# A nanobody against a RelE/ParE family toxin

The surface this nanobody covers consists of the target's N-terminal strand and the neighboring faces of two helices, where hydrophobic side chains lie among acidic ones. The target is a RelE/ParE family toxin from a type II toxin-antitoxin system. Every structure and binding verdict here comes from computation, not measurement.

Target: MRTIVFTPDAHDDIDTAHHWYEQRRAGLGATFESAIEAALAQVQRAPERLPLTVEPFRRVAVRRFPHHIYYRFDAQRIVVLLVFRTAQDPAKALGRLSAH

Starting nanobody: QVQLVESGGGLVQPGRSLRLSCAASGYKGRILFDAWYRQAPGKQRELVASILFLGTAAYADSVKGRFTISRDNGKNTVYLQMNSLKPEDTAVYYCNVGIEDYWGQGTQVTVSS

Here is the predicted structure of the unmutated complex.
């Protein structure tokens, strides 16, 4: 069983998205975070089965929301690097990942 | 600054129960992941139980069915209910909130006749 660690960027991404969804509708931020939890449980079960973005970075879709979770892993840990909207420029995602 | 304070450890006989607490302060935003680790003398620290913000929990095989992790979001506190304790559960127990290198001082659990 691997531990999950969030970078400050990933934390900020989740908080920003949560606030945005809550401003649209009360409770939608909680629904978004439930989808985040389901995606992270999927990663924790089999982190190697999800698509590579650029080695060693992988991603998982957040079901029903326009977001991907970007992560890397080793034998002990899953490190969540970004939670990024799918409509954003892919070069922005790669730029943020390279800082990691 | 993030601060973590573990409590609830002690000396108990086999078969007894303990409840550990981890109080967190100094966070910006919400805690998304909480975990309990333990370290026995001469061994590496191991993950015992983890819980995500909305309650999705995972357990090490050695504690499944005996230990339950839970959290109180209103108090920023995570708990580990440890039932049917065994001598091999003897360790210092640490909590972590999914941020690298933030660890509390730990709380000693000793299970012995």
């Amino acid at each position: 069983m691997r531990t999950i660690v969030f970078t400050p960027d990933a934390h900020d991404d989740i908080d920003t998205a949560h606030h945005w969804y809550e401003q649209r509708r009360a409770g939608l931020g909680a629904t978004f975070e439930s989808a985040i939890e389901a995606a992270l449980a999927q990663v924790q079960r089999a982190p190697e089965r999800l698509p590579l973005t650029v080695e060693p970075f992988r991603r998982v879709a957040v079901r029903r929301f326009p977001h991907h979770i970007y992560y890397r892993f080793d034998a002990q840990r899953i490190v969540v690097l970004l939670v990024f909207r799918t409509a954003q420029d892919p070069a922005k995602a790669l730029g943020r990942l390279s800082a990691h | 600054q993030v601060q973590l304070v573990e409590s609830g450890g002690g000396l108990v006989q086999p078969g007894r129960s303990l409840r550990l607490s981890c109080a967190a302060s100094g966070y910006k935003g919400r805690i998304l992941f909480d975990a309990w680790y333990r370290q026995a003398p001469g061994k590496q620290r191991e993950l015992v139980a983890s819980i995500l913000f909305l309650g999705t929990a995972a357990y090490a095989d050695s504690v499944k069915g005996r230990f339950t992790i839970s959290r109180d979001n209103g108090k920023n506190t995570v708990y580990l209910q440890m039932n049917s304790l065994k001598p091999e559960d003897t360790a210092v127990y640490y909590c972590n909130v999914g941020i690298e290198d933030y660890w509390g001082q730990g709380t000693q659990v000793t299970v012995s006749s």

Numbering runs sequentially along each chain, without an antibody scheme. Each variant changes one binder residue in the incumbent, the best design so far, and is compared with it.

## 1. A58M

What does the longer side chain of A58M do in CDR2?

Result: Predicted affinity is about the same, and the incumbent stays. A58 only grazes target M1 and Q44. Methionine packs against M1, but binder L47 loses its packing with target T3, so one contact may simply offset the other.

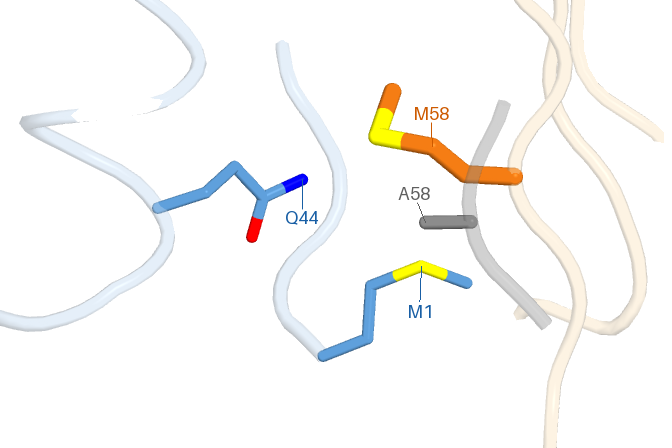
A58M beside target M1 and Q44, with the old side chain gray, the new one orange and target residues blue. Here and below, any dashes link polar atoms that lie close in one sampled model; the text goes by what most predictions agree on, which may be fewer bonds.

## 2. Y59F

What follows when Y59F removes a hydroxyl from CDR2?

Result: The variant draws level in the prediction and is not kept. Either ring just brushes target M1, suggesting that the hydroxyl contributes little. Binder E100 also stops packing on target V5, at no evident cost.

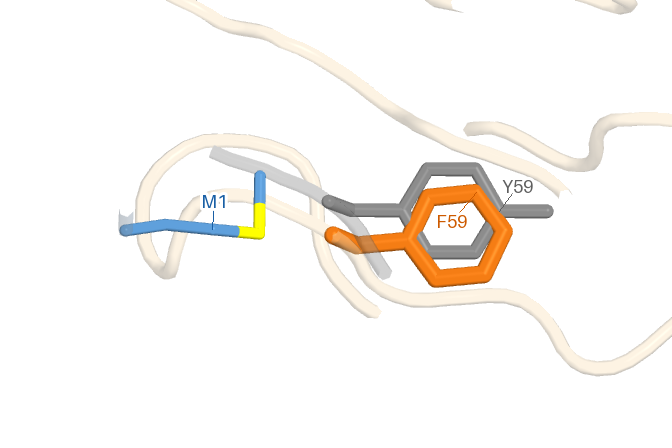
Y59F with target M1.

## 3. E100G

How does E100G, which deletes a CDR3 side chain, fare?

Result: Computed binding goes down, so E100 stays. The glutamate packs against target V5 and forms a salt bridge with target R77. Glycine can do neither and may loosen the loop, but the variant's placement is too uncertain to confirm either explanation.

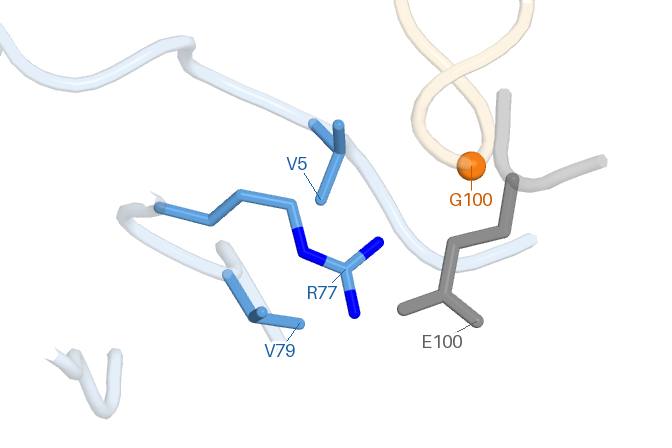
E100G with target V5, R77 and V79.

## 4. L54F

What happens when L54F puts an aromatic ring in CDR2?

Result: Predicted affinity hardly moves, and leucine remains. L54 lies against target S34 and E37, while phenylalanine lies against A30, E33 and E37. Both keep a backbone hydrogen bond to E37. Binder F33, L47 and E100 each lose some packing along the target strand, which may cancel any benefit of the ring.

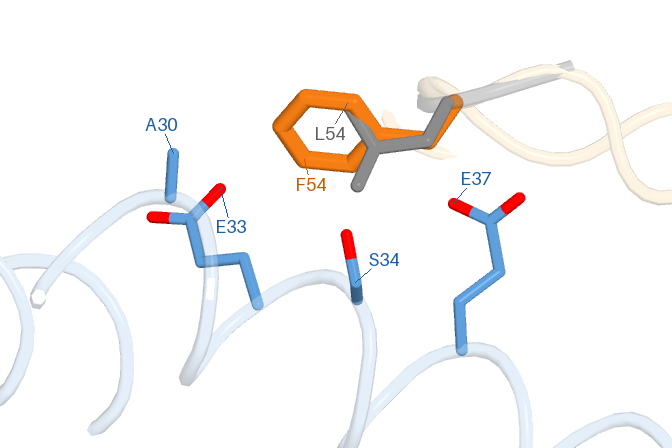
L54F with target A30, E33, S34 and E37.

## 5. S50P

How does the prediction respond to S50P at the start of CDR2?

Result: This variant comes out behind and is dropped. S50 makes only glancing contact with target M1 and Q44, and the proline variant has no reliable modelled position. Proline restricts the backbone and lacks an amide hydrogen, so it may distort the strand leading into the loop.

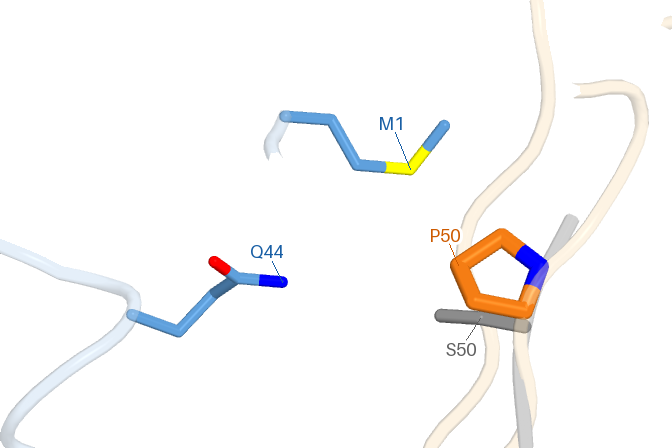
S50P with target M1 and Q44.

## 6. L52N

What is the effect of making a CDR2 side chain polar with L52N?

Result: Predicted affinity is lower, and the incumbent holds. L52 rests against target E37 and L40. Asparagine yields no dependable model of the complex, but a short amide is plausibly a poor partner for the hydrophobic L40.

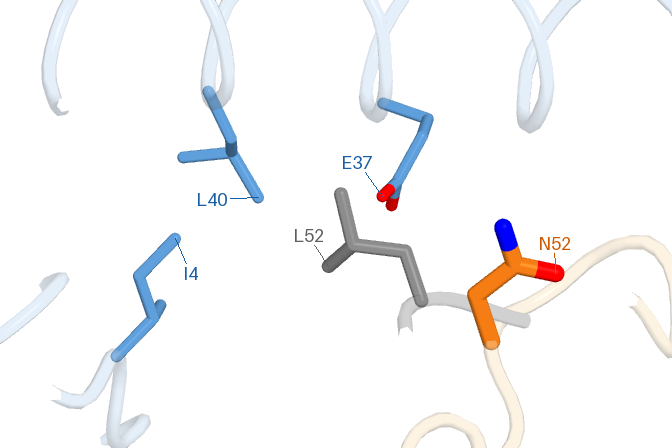
L52N with target I4, E37 and L40.

## 7. R30Y

How does R30Y, trading a charge for a ring in CDR1, compare?

Result: It falls behind in the prediction, so R30 stays. Arginine forms a salt bridge with target E33, which neutral tyrosine cannot reproduce. That loss is a likely cause, although the variant cannot be placed with confidence.

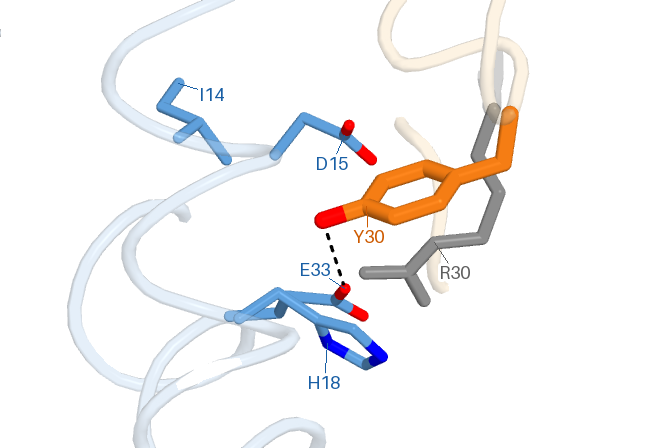
R30Y with target I14, D15, H18 and E33.

## 8. Y59H

What does the smaller, more polar ring of Y59H do in CDR2?

Result: Computed binding is essentially unchanged, and the change is not kept. Tyrosine's faint contact with target M1 gives way to no stable contact, and binder F33 stops packing on target F6. As with Y59F, position 59 appears peripheral.

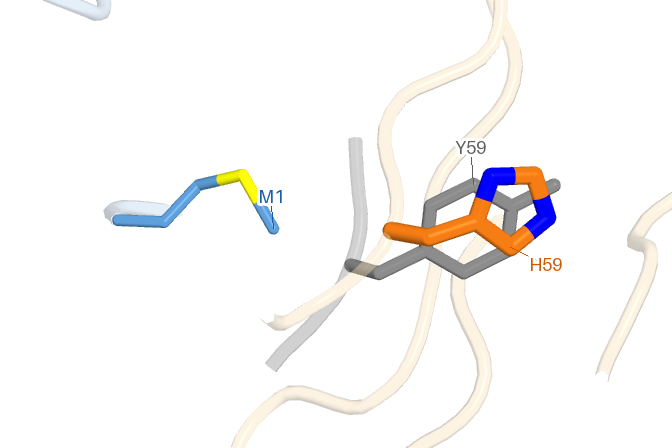
Y59H with target M1.

## 9. G29R

What comes of adding a long, charged side chain to CDR1 with G29R?

Result: The variant comes out ahead in the prediction and becomes the incumbent. G29 merely skims target D15. Arginine packs against P8 and H11 and forms a salt bridge with D12, so both its length and its charge seem to suit this acidic helix.

Elsewhere, binder L47 gains packing with target R2, binder S50 hydrogen-bonds to target Q44, and the binder's G55 backbone bonds to target E37. Binder E100 loses its packing with V5. These shifts may also contribute to the outcome.

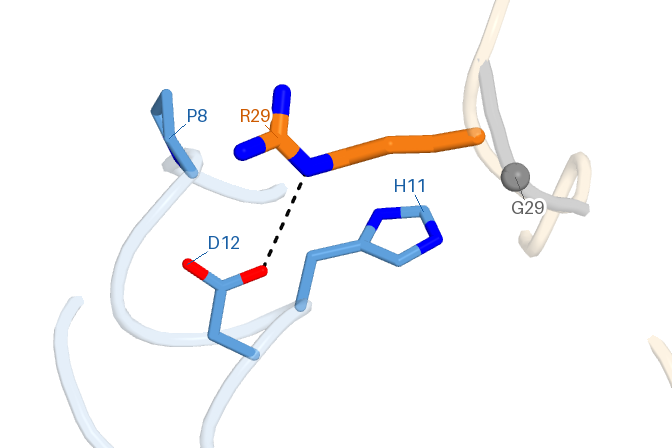
G29R with target P8, H11 and D12, the old binder laid onto the new pose.

## 10. L52F

What happens when L52F enlarges a hydrophobic side chain in CDR2?

Result: Computed binding goes up, and L52F is carried forward with G29R. Phenylalanine keeps leucine's contacts with target E37 and L40 and also reaches I4, spanning helix and strand. Together with L52N, this suggests that the site favors hydrophobic bulk. Binder Y37 gains packing with target T3, while binder F53 loses packing with target E33 and I36 and the G55 hydrogen bond disappears.

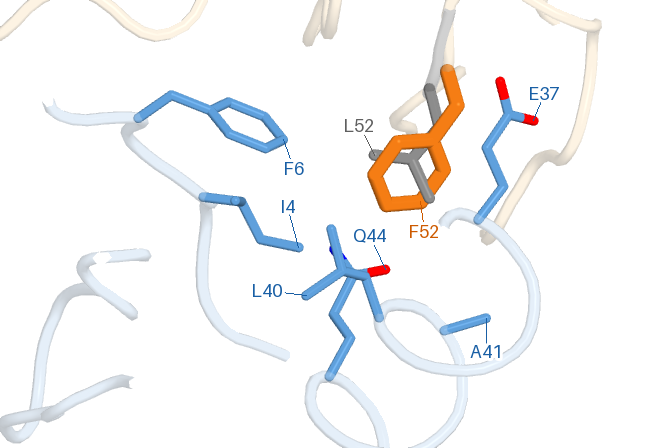
L52F with target I4, F6, E37, L40, A41 and Q44.

## 11. R29K

How do the two basic side chains exchanged in R29K compare in CDR1?

Result: They tie, roughly, in the prediction, and arginine stays. Lysine preserves the salt bridge with target D12 and the packing against H11, but not against P8. A long, positive side chain therefore seems to matter more than the P8 contact.

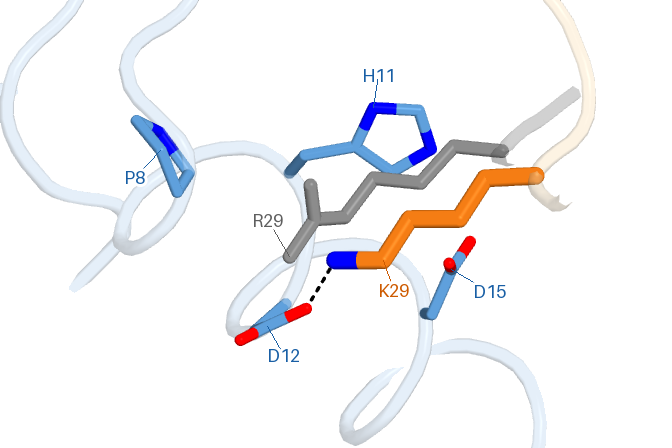
R29K with target P8, H11, D12 and D15.

## 12. T56D

What does introducing an acid into CDR2 with T56D do?

Result: Predicted affinity is far lower, and the variant is rejected. T56 packs against target E37 and hydrogen-bonds to it through both side chain and backbone. Aspartate hardly meets E37, probably because the like charges repel and the hydroxyl donor is gone. Binder S50 also loses its bond to Q44. Binder E100 gains packing with V5 and a salt bridge with target R72, but these do not compensate.

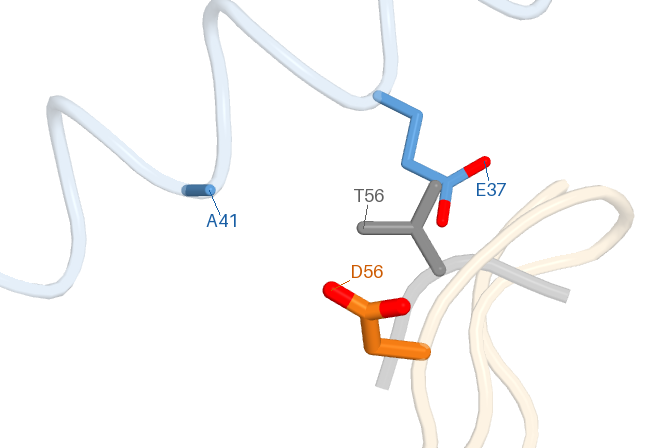
T56D with target E37 and A41.

## 13. D34S

What follows from removing an acid from CDR1 with D34S?

Result: Computed binding holds steady, so the incumbent remains. Neither residue has a lasting contact with the target. Binder T56 loses its packing and backbone bond with target E37 but keeps its side-chain bond, which may be the more important one.

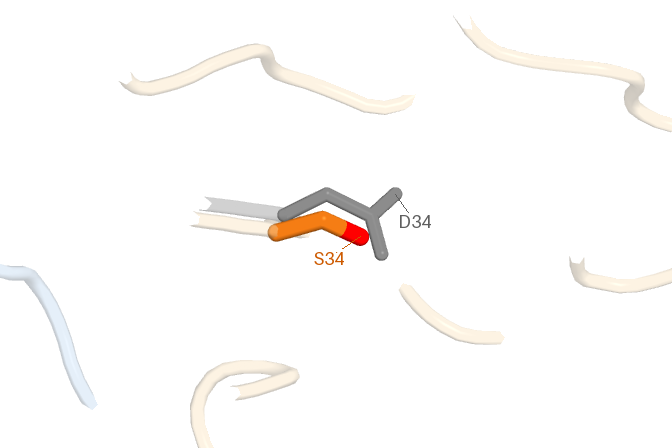
D34S, with no target residue close enough to draw.

## 14. Y27M

How does Y27M, replacing a CDR1 ring with a flexible chain, fare?

Result: Predicted affinity stays about where it was, and the change is left out. Tyrosine only brushes target H11, and methionine makes no consistent contact, so there is apparently little to lose here.

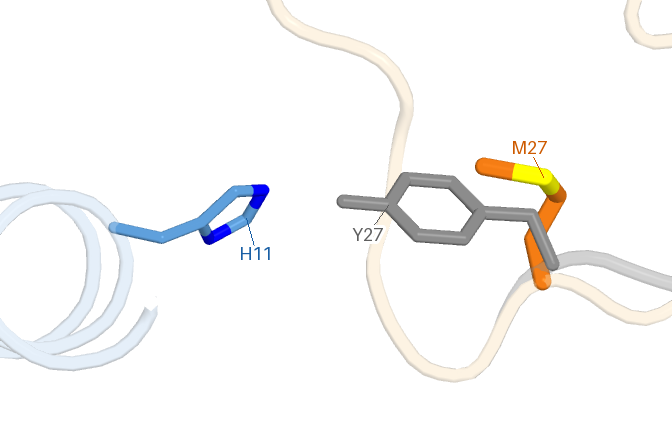
Y27M with target H11.

## 15. G98N

What is the effect of placing an amide side chain in CDR3 with G98N?

Result: Predicted affinity is higher, and G98N joins G29R/L52F in the incumbent. By this stage, G98 sits only lightly against target I4, V5 and F6. Asparagine hydrogen-bonds to T3 and the backbone of I4, and packs against I4 and V5. An amide can both donate and accept hydrogen bonds, which likely suits this exposed strand edge. The gain comes despite lost packing between binder Y37 and target T3, and between binder L47 and target R2.

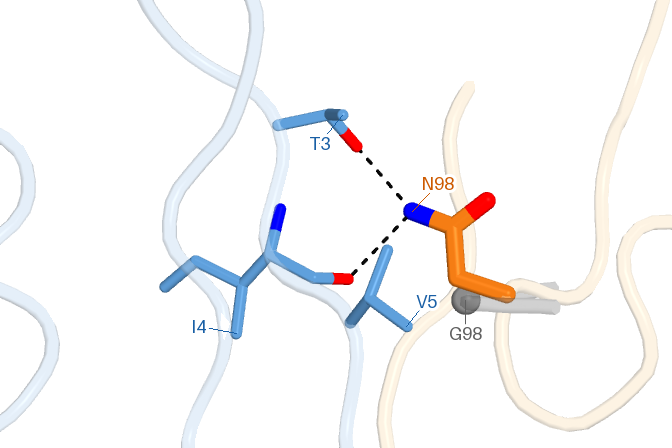
G98N with target T3, I4 and V5.

## 16. F52L

What happens when F52L restores the original CDR2 leucine, now alongside N98?

Result: The variant comes out far behind in the prediction, so F52 stays. Leucine still meets target E37 and L40 but no longer reaches I4, and binder N98 loses its hydrogen bond to T3. Renewed packing of binder L47 with target R2, and of binder F53 with target E33, does not make up for this. The large drop suggests that the ring also helps seat N98 against the strand.

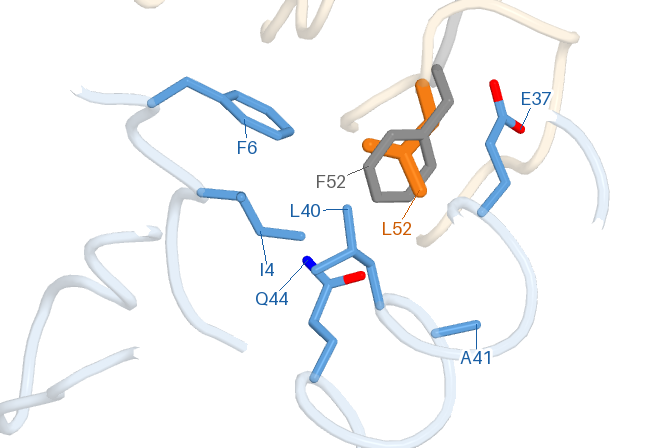
F52L with target I4, F6, E37, L40, A41 and Q44.

## What the predictions favor

The best design is G29R/L52F/G98N. It comes out far ahead of the starting nanobody in the prediction, and its interface is modelled with confidence.

Final nanobody: QVQLVESGGGLVQPGRSLRLSCAASGYKRRILFDAWYRQAPGKQRELVASIFFLGTAAYADSVKGRFTISRDNGKNTVYLQMNSLKPEDTAVYYCNVNIEDYWGQGTQVTVSS

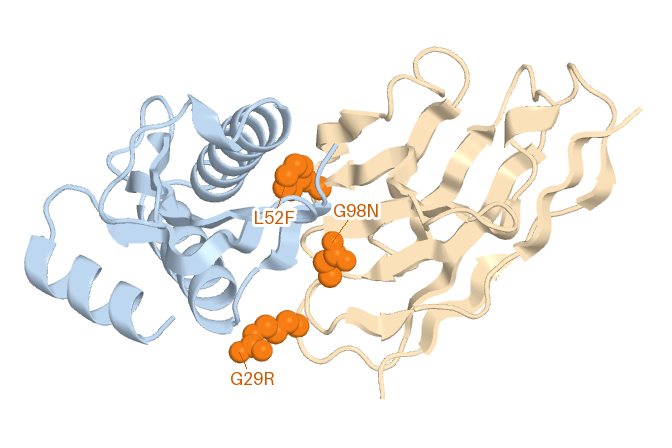
The final complex, with the target pale blue, the binder pale orange and side chains that differ from the start shown as orange spheres.

Against the target's acidic helix surfaces, the predictions favor long, positive side chains in CDR1. Arginine or lysine at binder position 29 pairs with target D12, and binder R30 bridges target D15 and E33 in the final model.

Between helix and strand, they favor a large hydrophobic ring at binder position 52, reaching target I4 and L40. Target E37 is best met by neutral hydrogen-bond donors, here the hydroxyl of binder T56 and the backbone of binder F53, L54 and T56.

Along the target strand, they favor an amide at binder position 98, bonding to T3 and I4. Binder L32, F33, Y37 and L47 also contact the target's N-terminal stretch, though none was varied. Positions 27, 34, 54, 58 and 59 tolerate the changes tried, without gain.

The predictions argue most strongly against an acid at 56 and against shrinking F52 once N98 is present. They also disfavor asparagine at 52, tyrosine at 30, proline at 50 and glycine at 100, though E100 has no firm target contact in the final model.